The binder covered a patch on an AMP-binding enzyme from Actinomycetes where several strands and loops lie beside an arginine-bearing helix. It was a 94-residue minibinder, and it met this surface with its second and third helices.

Target sequence: MIDEDGYLTITDRKADIIIRGGENIGALEVEEALLALPAVAEAAVVAAPDARLGEHAAAVLRLRPGHPAPTLDEMCAHLERAGLARQKWPEELHVVPEFPRTASGKVQKFVLRRDIAARAS

Starting binder: SEEKKEIVEEIMEEAVEVINEVIEFLKENYPEYSINELWEIQYGMDDFLMAVKDKAKSIADEEDIEEIDDWADEMYDMVDSVRTELILLKLEQQ

Folding the sequences together gives this model.
């Protein structure tokens, strides 16, 4: 489709990477660590704008019924115990009632990223 | 209908051409833009793609709407990846 005739040679680096001040953050690694929290039913980690660092990680969670949302500090303490380096800890935490998905079941991170951007404006 | 499918495909193909031109321009000119400006350019491409998607869906038969949404999601992901790569390149030059 778009990338087959050489117009888009960048397309194959999609490990879902966030660039924070020269540090590469793998969104999957952070998401997997967040899923270990008892309150978390689903986790997505997306890039958010950072004027100095380029991007930073933002966590978006759907919670299990009956569980209170963690605070940012509680989330980060959990990630520290899980062994994630500090630069990988999300700097934003958002809770949503449901994740948007394509018909094939893929989480639509574009929708999440734009939703959290609208909140910040 | 087959006529509607052809119109929708033409709309989507024209959008891909526009996005590719913007991406090629950015690949050659990104050092002249700040990090904030690179994000704003991405938002512009996102808004353009959203408008294209909405136009295509307004024309398409109901059975084709999911394909258009999937196409748009792939385009958003591609634009997102380009922004990340350009930011990485910009930071590596500092």
């Amino acid at each position: 489709m778009i990338d087959e005739d050489g117009y888009l040679t960048i397309t194959d680096r999609k490990a879902d990477i966030i660039i924070r001040g020269g540090e590469n953050i793998g969104a999957l690694e952070v998401e997997e660590a967040l899923l270990a929290l008892p309150a978390v039913a689903e986790a997505a980690v997306v890039a958010a704008p950072d004027a100095r660092l380029g991007e930073h990680a933002a966590a978006v969670l759907r919670l299990r019924p009956g569980h209170p949302a963690p605070t940012l500090d509680e989330m980060c303490a959990h990630l520290e115990r899980a062994g994630l380096a500090r630069q990988k800890w999300p700097e934003e935490l958002h809770v949503v009632p449901e994740f948007p998905r394509t018909a094939s079941g893929k989480v639509q991170k574009f929708v999440l990223r734009r939703d959290i951007a609208a909140r910040a404006s | 209908s087959e006529e509607k499918k052809e119109i929708v495909e033409e709309i989507m193909e024209e959008a891909v051409e526009v996005i590719n031109e913007v991406i090629e321009f950015l690949k050659e000119n990104y050092p002249e833009y700040s990090i904030n400006e690179l994000w704003e350019i991405q938002y512009g491409m996102d808004d353009f793609l959203m408008a294209v998607k909405d136009k295509a869906k307004s024309i398409a038969d109901e059975e084709d709407i999911e394909e258009i949404d999937d196409w748009a999601d792939e385009m958003y992901d591609m634009v997102d990846s380009v922004r990340t790569e350009l930011i990485l390149l910009k930071l590596e030059q500092q």

The target's helix presented F110, R113 and R114, its strands I19, P49 and E55, and its loops A51, G54, T102 and K106. Nothing here was measured: structures and outcomes alike were computed. Each variant was compared with the parent sequence, meaning the best design up to that point.

## Variant 1: positions 36 and 76

Carrying N to M at position 36 and Y to V at position 76, the binder was predicted to bind far better. N36 had only grazed the target's A51, whereas methionine lay against both P49 and A51, a nonpolar spot suited to its flexible chain. V76 met the target's F110, as tyrosine had, with less bulk. The pair shared the credit, and both entered the parent sequence.

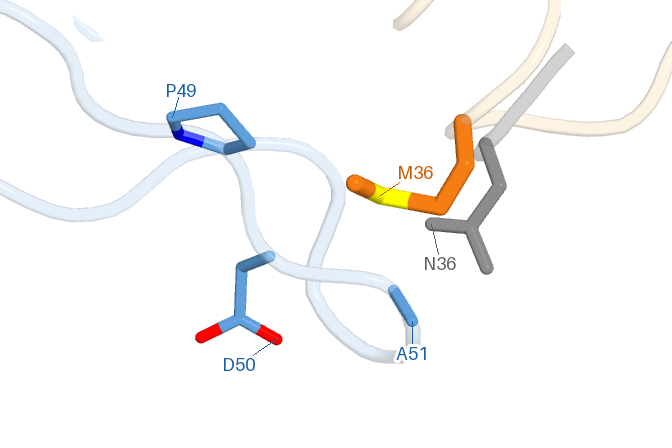
N to M at position 36, with the old side chain gray, the new one orange and target residues P49, D50 and A51 blue. Only one of the repeated predictions is pictured each time, with dashes for its possible hydrogen bonds; the discussion ignores those that don't recur across predictions.

## Variant 2: position 83

The bottom line on R to Q at position 83 was much poorer predicted binding. R83 had formed a salt bridge with the target's E55, despite sitting near the like charge of its R113. Neutral glutamine found no lasting partner, and the binder's T84 also lost its hydrogen bond to E55. The salt bridge apparently outweighed any repulsion, and arginine stayed.

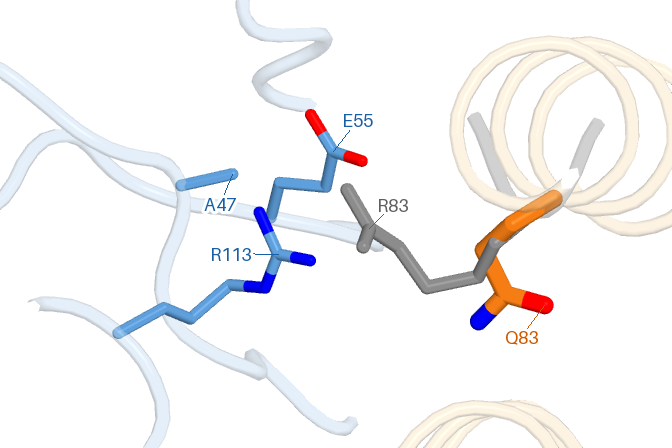
R to Q at position 83, with target residues A47, E55 and R113.

## Variant 3: positions 73 and 87

With D to K at position 73 and I to G at position 87, the complex was expected to form far less readily. D73 had touched the target's T102 and paired with K106, while I87 had covered its G54 and E55. The variant could not be placed reliably, so its contacts were unknown. Charge reversal beside a lysine and a helix-loosening glycine were both plausible causes, and neither was kept.

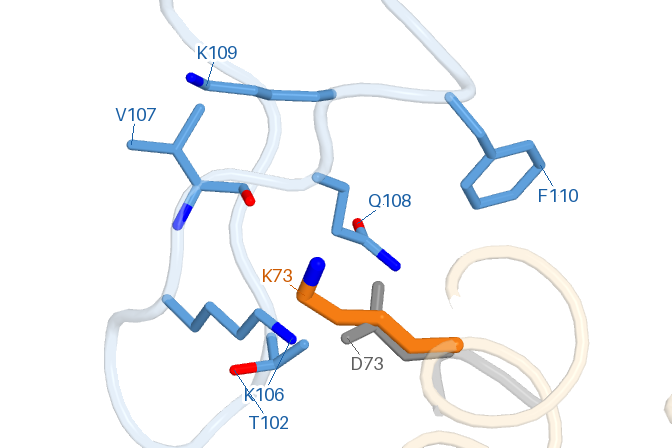
D to K at position 73, laid onto the earlier design's pose, with target residues T102, K106, Q108 and F110.

## Variant 4: position 72

Predicted binding, given A to E at position 72, rose. Alanine had made no consistent contact from this spot on the third helix. Glutamate reached far enough to hydrogen-bond with the target's Q108 and rest against F110, which probably explained the gain. E72 joined the parent sequence.

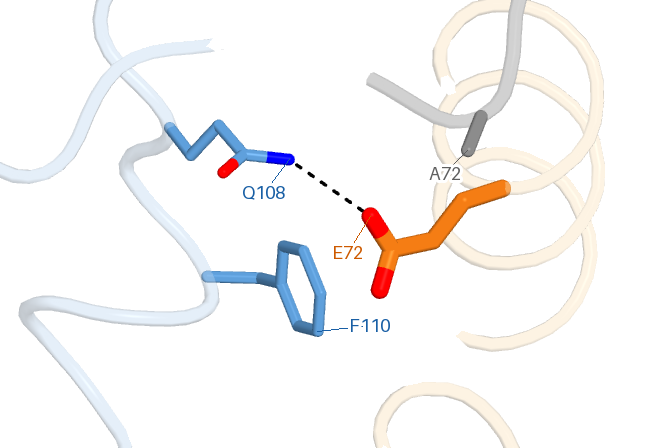
A to E at position 72, with target residues Q108 and F110.

## Variant 5: position 46

For D to W at position 46, the computed consequence was a loss in complex formation. Aspartate, on the second helix, had touched the target's F110 and formed a salt bridge with R113. Tryptophan spread across F110, R113 and R114 but offered the arginines no countercharge. The binder's W39 also left R113, and its T84 lost the hydrogen bond to E55. Charge seemed more useful here than bulk, and D46 remained.

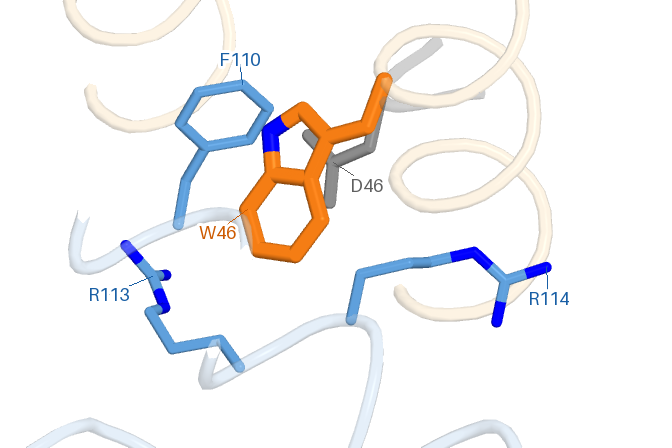
D to W at position 46, with target residues F110, R113 and R114.

## Variant 6: positions 35 and 72

Once I to N at position 35 and E to H at position 72 were introduced, the modelled interaction weakened. N35 kept isoleucine's contact with the target's G54 and added a hydrogen bond to the A51 backbone. H72 still touched the target's F110 but no longer bonded to Q108. The binder also shifted, with its Y43 leaving the target's P49 and A117, so the loss could not be pinned on either substitution. Both were dropped.

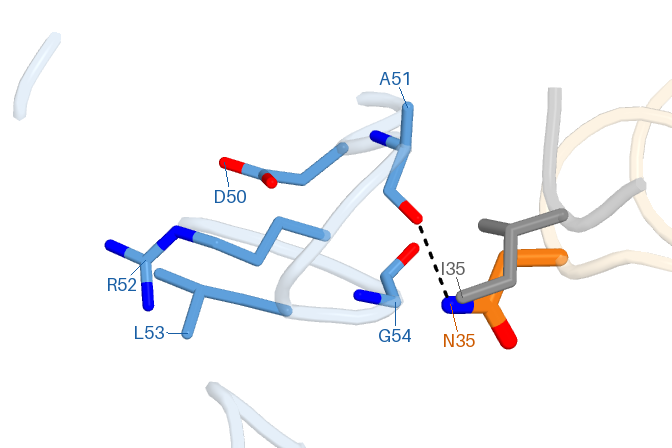
I to N at position 35, with target residues A51, R52, L53 and G54.

## Variant 7: position 88

Carrying L to Q at position 88, the binder was essentially unchanged in predicted binding. Glutamine leaned on the target's I19 as leucine had, although the binder's L91 lost touch with G21. This end of the third helix seemed to tolerate a polar side chain of similar size. The parent sequence kept leucine.

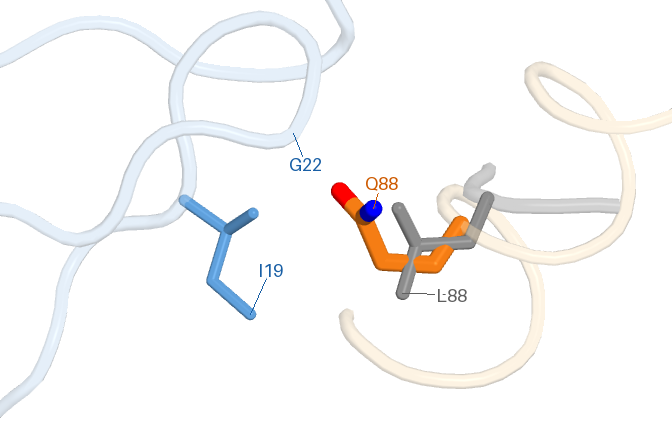
L to Q at position 88, with target residues I19 and G22.

## Variant 8: positions 46 and 72

Taken together, D to E at position 46 and E to R at position 72 came down to much poorer predicted binding. E46 gave up aspartate's contact with the target's F110 but paired with R114 as well as R113. R72 stayed against F110 and lost the hydrogen bond to Q108. A positive charge on this already basic face was the likelier culprit, though the pair could not separate the effects. Neither was adopted.

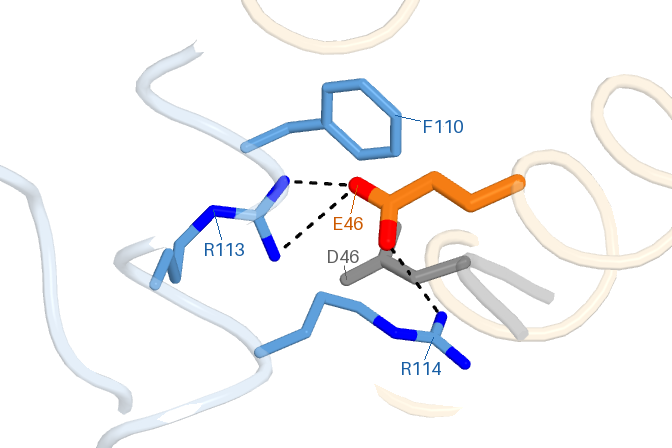
D to E at position 46, with target residues F110, R113 and R114.

## Variant 9: positions 39 and 72

When the binder underwent W to F at position 39 and E to A at position 72, its complex was predicted to form far less readily. Phenylalanine retained tryptophan's contacts with the target's A47, A48, P49 and E55. It no longer reached R113, however, and had no ring NH to donate to the G54 backbone. A72 let go of the target's Q108 and F110, the pose moved, and the binder's D46 lost its salt bridge to R113. The parent sequence stood.

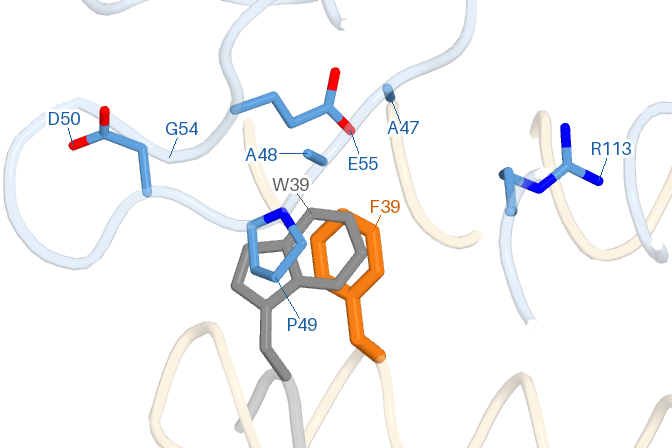
W to F at position 39, with target residues A47, P49, G54, E55 and R113.

## Variant 10: positions 69 and 83

Given D to E at position 69 and R to A at position 83, expected binding dropped steeply. D69 had sat against the target's T102 and hydrogen-bonded to the A103 backbone, and R83 had paired with the target's E55. No trustworthy pose emerged. Losing the arginine might have sufficed, as in variant 2, leaving the effect of E69 unknown. Both were discarded.

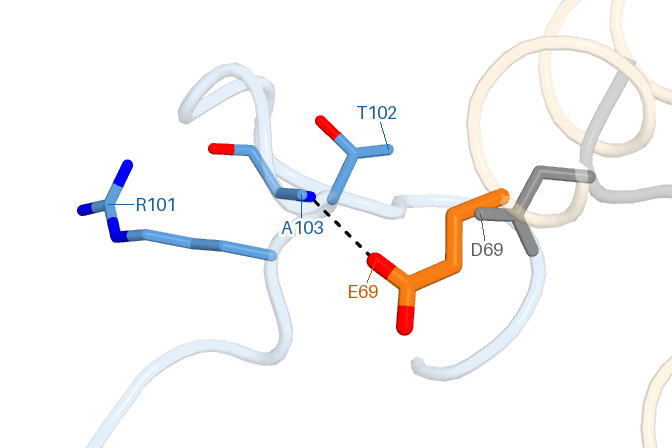
D to E at position 69, with target residues R101, T102 and A103.

## Variant 11: position 43

The effect of Y to D at position 43 was a loss in predicted binding. Tyrosine had lain across the target's P49, R114 and A117. Aspartate traded these for a salt bridge with R113, while the binder's D46 came away from F110 and its M50 from R114. The new charge pair apparently did not repay the lost packing, so Y43 stayed.

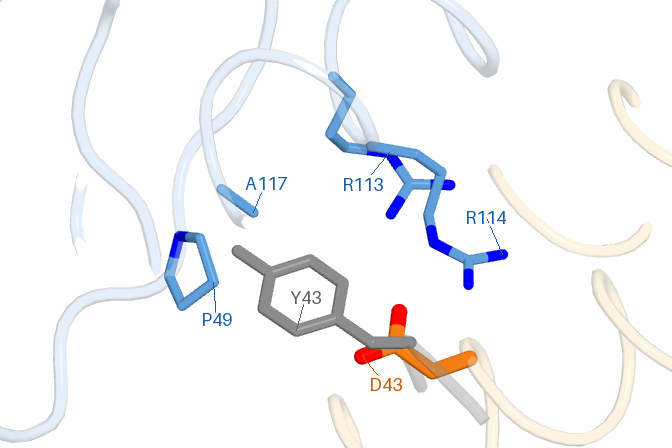
Y to D at position 43, with target residues P49, R113, R114 and A117.

## Variant 12: position 76

Once V to W at position 76 was introduced, the computed interaction weakened sharply. Tryptophan touched the target's F110 as valine had, but the binder's D46 and M50 both lost their hold on that ring. The large indole probably crowded them out, consistent with the gain when tyrosine was removed in variant 1. Valine was retained.

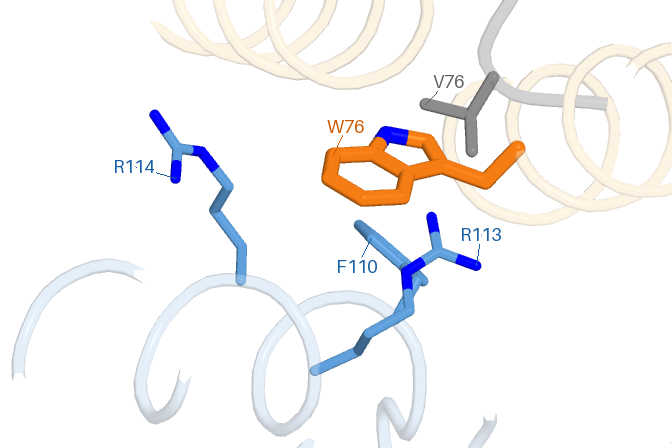
V to W at position 76, with target residues F110, R113 and R114.

## Variant 13: positions 36 and 72

Carrying M to E at position 36 and E to A at position 72, the binder was predicted to bind about as well as the parent sequence, which was kept. E36 abandoned the target's P49 and A51, and A72 touched F110 without bonding to Q108. In a shifted pose, the binder's K53 reached the target's F110 and its E66 hydrogen-bonded to S104. These may have compensated, but the contacts did not fully explain the result.

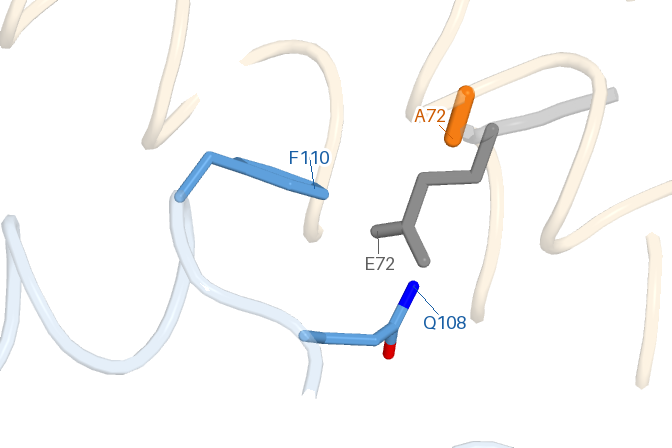
E to A at position 72, with target residues Q108 and F110.

## Variant 14: positions 46 and 84

The net result of D to E at position 46 and T to K at position 84 was improved predicted binding. The longer acid again left the target's F110 and paired with both R113 and R114. K84 kept threonine's contact with the target's I19, replaced its hydrogen bond to E55 with a salt bridge, and reached the I17 backbone. The binder's Y43 exchanged its packing for a backbone hydrogen bond with the target's R114. Both substitutions were carried forward, with neither tested alone, and the result cast further suspicion on R72 in variant 8.

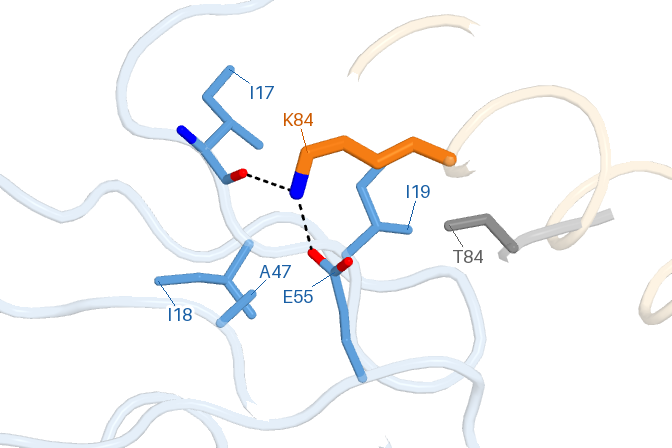
T to K at position 84, with target residues I17, I19 and E55.

## Variant 15: position 54

With D to A at binder position 54, the complex was expected to form about as readily as before. Neither side chain engaged the target consistently. Contacts appeared elsewhere, from the binder's N20 and V82 to the target's Y7 and L8 respectively, without evident benefit. Aspartate stayed.

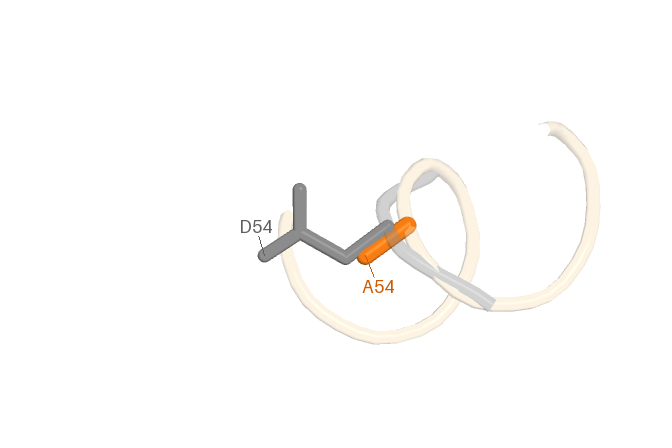
D to A at position 54, with no target residue close enough to be drawn.

## Variant 16: position 36

Modelled binding, given M to N at position 36, fell. The restored asparagine touched the target's A51 but not P49, and the binder's K84 lost its packing against E55. This isolated a contribution from methionine, plausibly its reach to the proline, although variant 13 had shown that a shifted pose could do without it. M36 was kept.

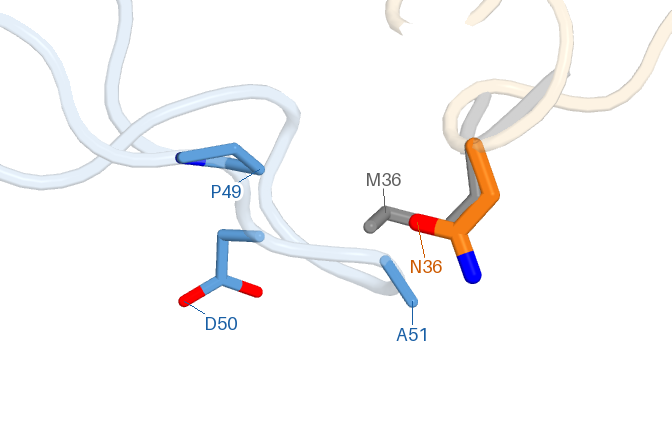
M to N at position 36, with target residues P49, D50 and A51.

## Variant 17: positions 81 and 92

For S to N at position 81 with E to A at position 92, the predicted consequence was no real difference. Both positions lay on the third helix and had no persistent target contact before or after, which presumably explained their tolerance. Neither substitution was taken up.

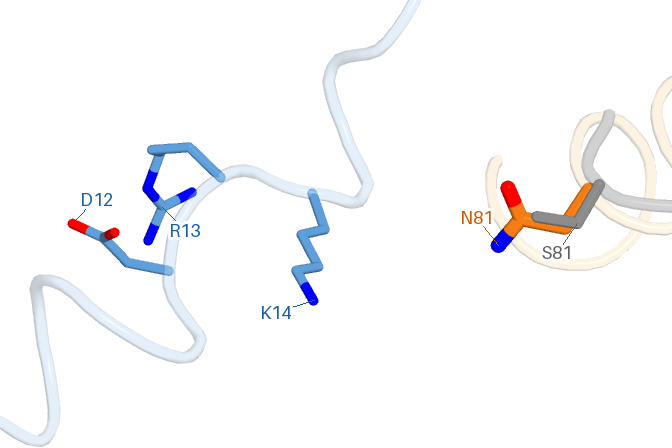
S to N at position 81, with target residues D12, R13 and K14.

## Variant 18: position 81

Once S to N at position 81 was introduced alone, the predicted interaction persisted much as it was. Asparagine, like serine, held no target residue, suggesting that variant 17 had not concealed opposing effects. Serine remained.

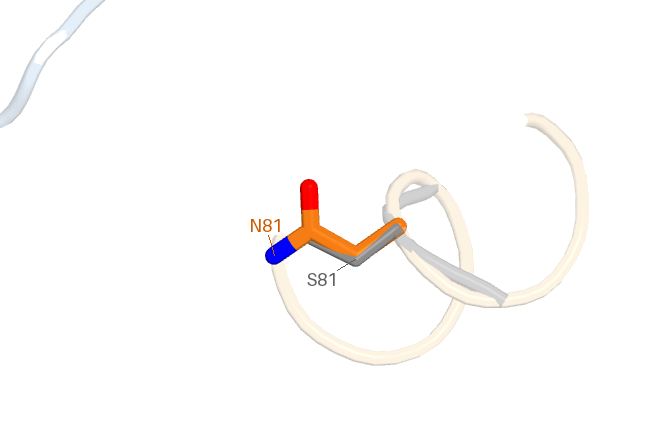
S to N at position 81, with the old binder laid onto the new pose and no target residue near enough to be drawn.

## What the predictions favored

The best design was variant 14, which differed from the start by M36, E46, E72, V76 and K84. It had a confidently modelled interface and was predicted to bind far better than the starting binder.

Final binder: SEEKKEIVEEIMEEAVEVINEVIEFLKENYPEYSIMELWEIQYGMEDFLMAVKDKAKSIADEEDIEEIDDWEDEMVDMVDSVRKELILLKLEQQ

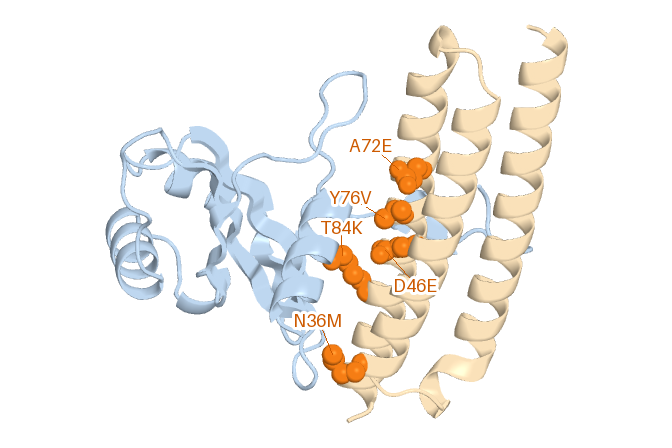
The whole final complex, with the target pale blue, the binder pale orange and side chains that differ from the start as orange spheres.

Along the target's strands, the predictions favored positive binder side chains facing E55: arginine at 83, supported by a single substitution, and lysine at 84, supported only as part of a pair. Around the target's P49 and G54, they favored methionine at 36 and, less certainly, tryptophan at 39 with its backbone hydrogen bond.

On the target's basic side, they favored acids at binder position 46, against R113 and R114, and at 72, against Q108, though the latter was dispensable in one shifted pose. D69 and D73 held the target's neighboring loop but were never changed alone. The target's F110 was best met by a compact side chain such as valine at 76. Binder positions 54, 81, 88 and 92 tolerated the substitutions tried.

The predictions argued against removing the charge at 83, placing tryptophan at 46 or 76, trading the tyrosine at 43 for aspartate and, more tentatively, putting a positive charge at 72 or 73.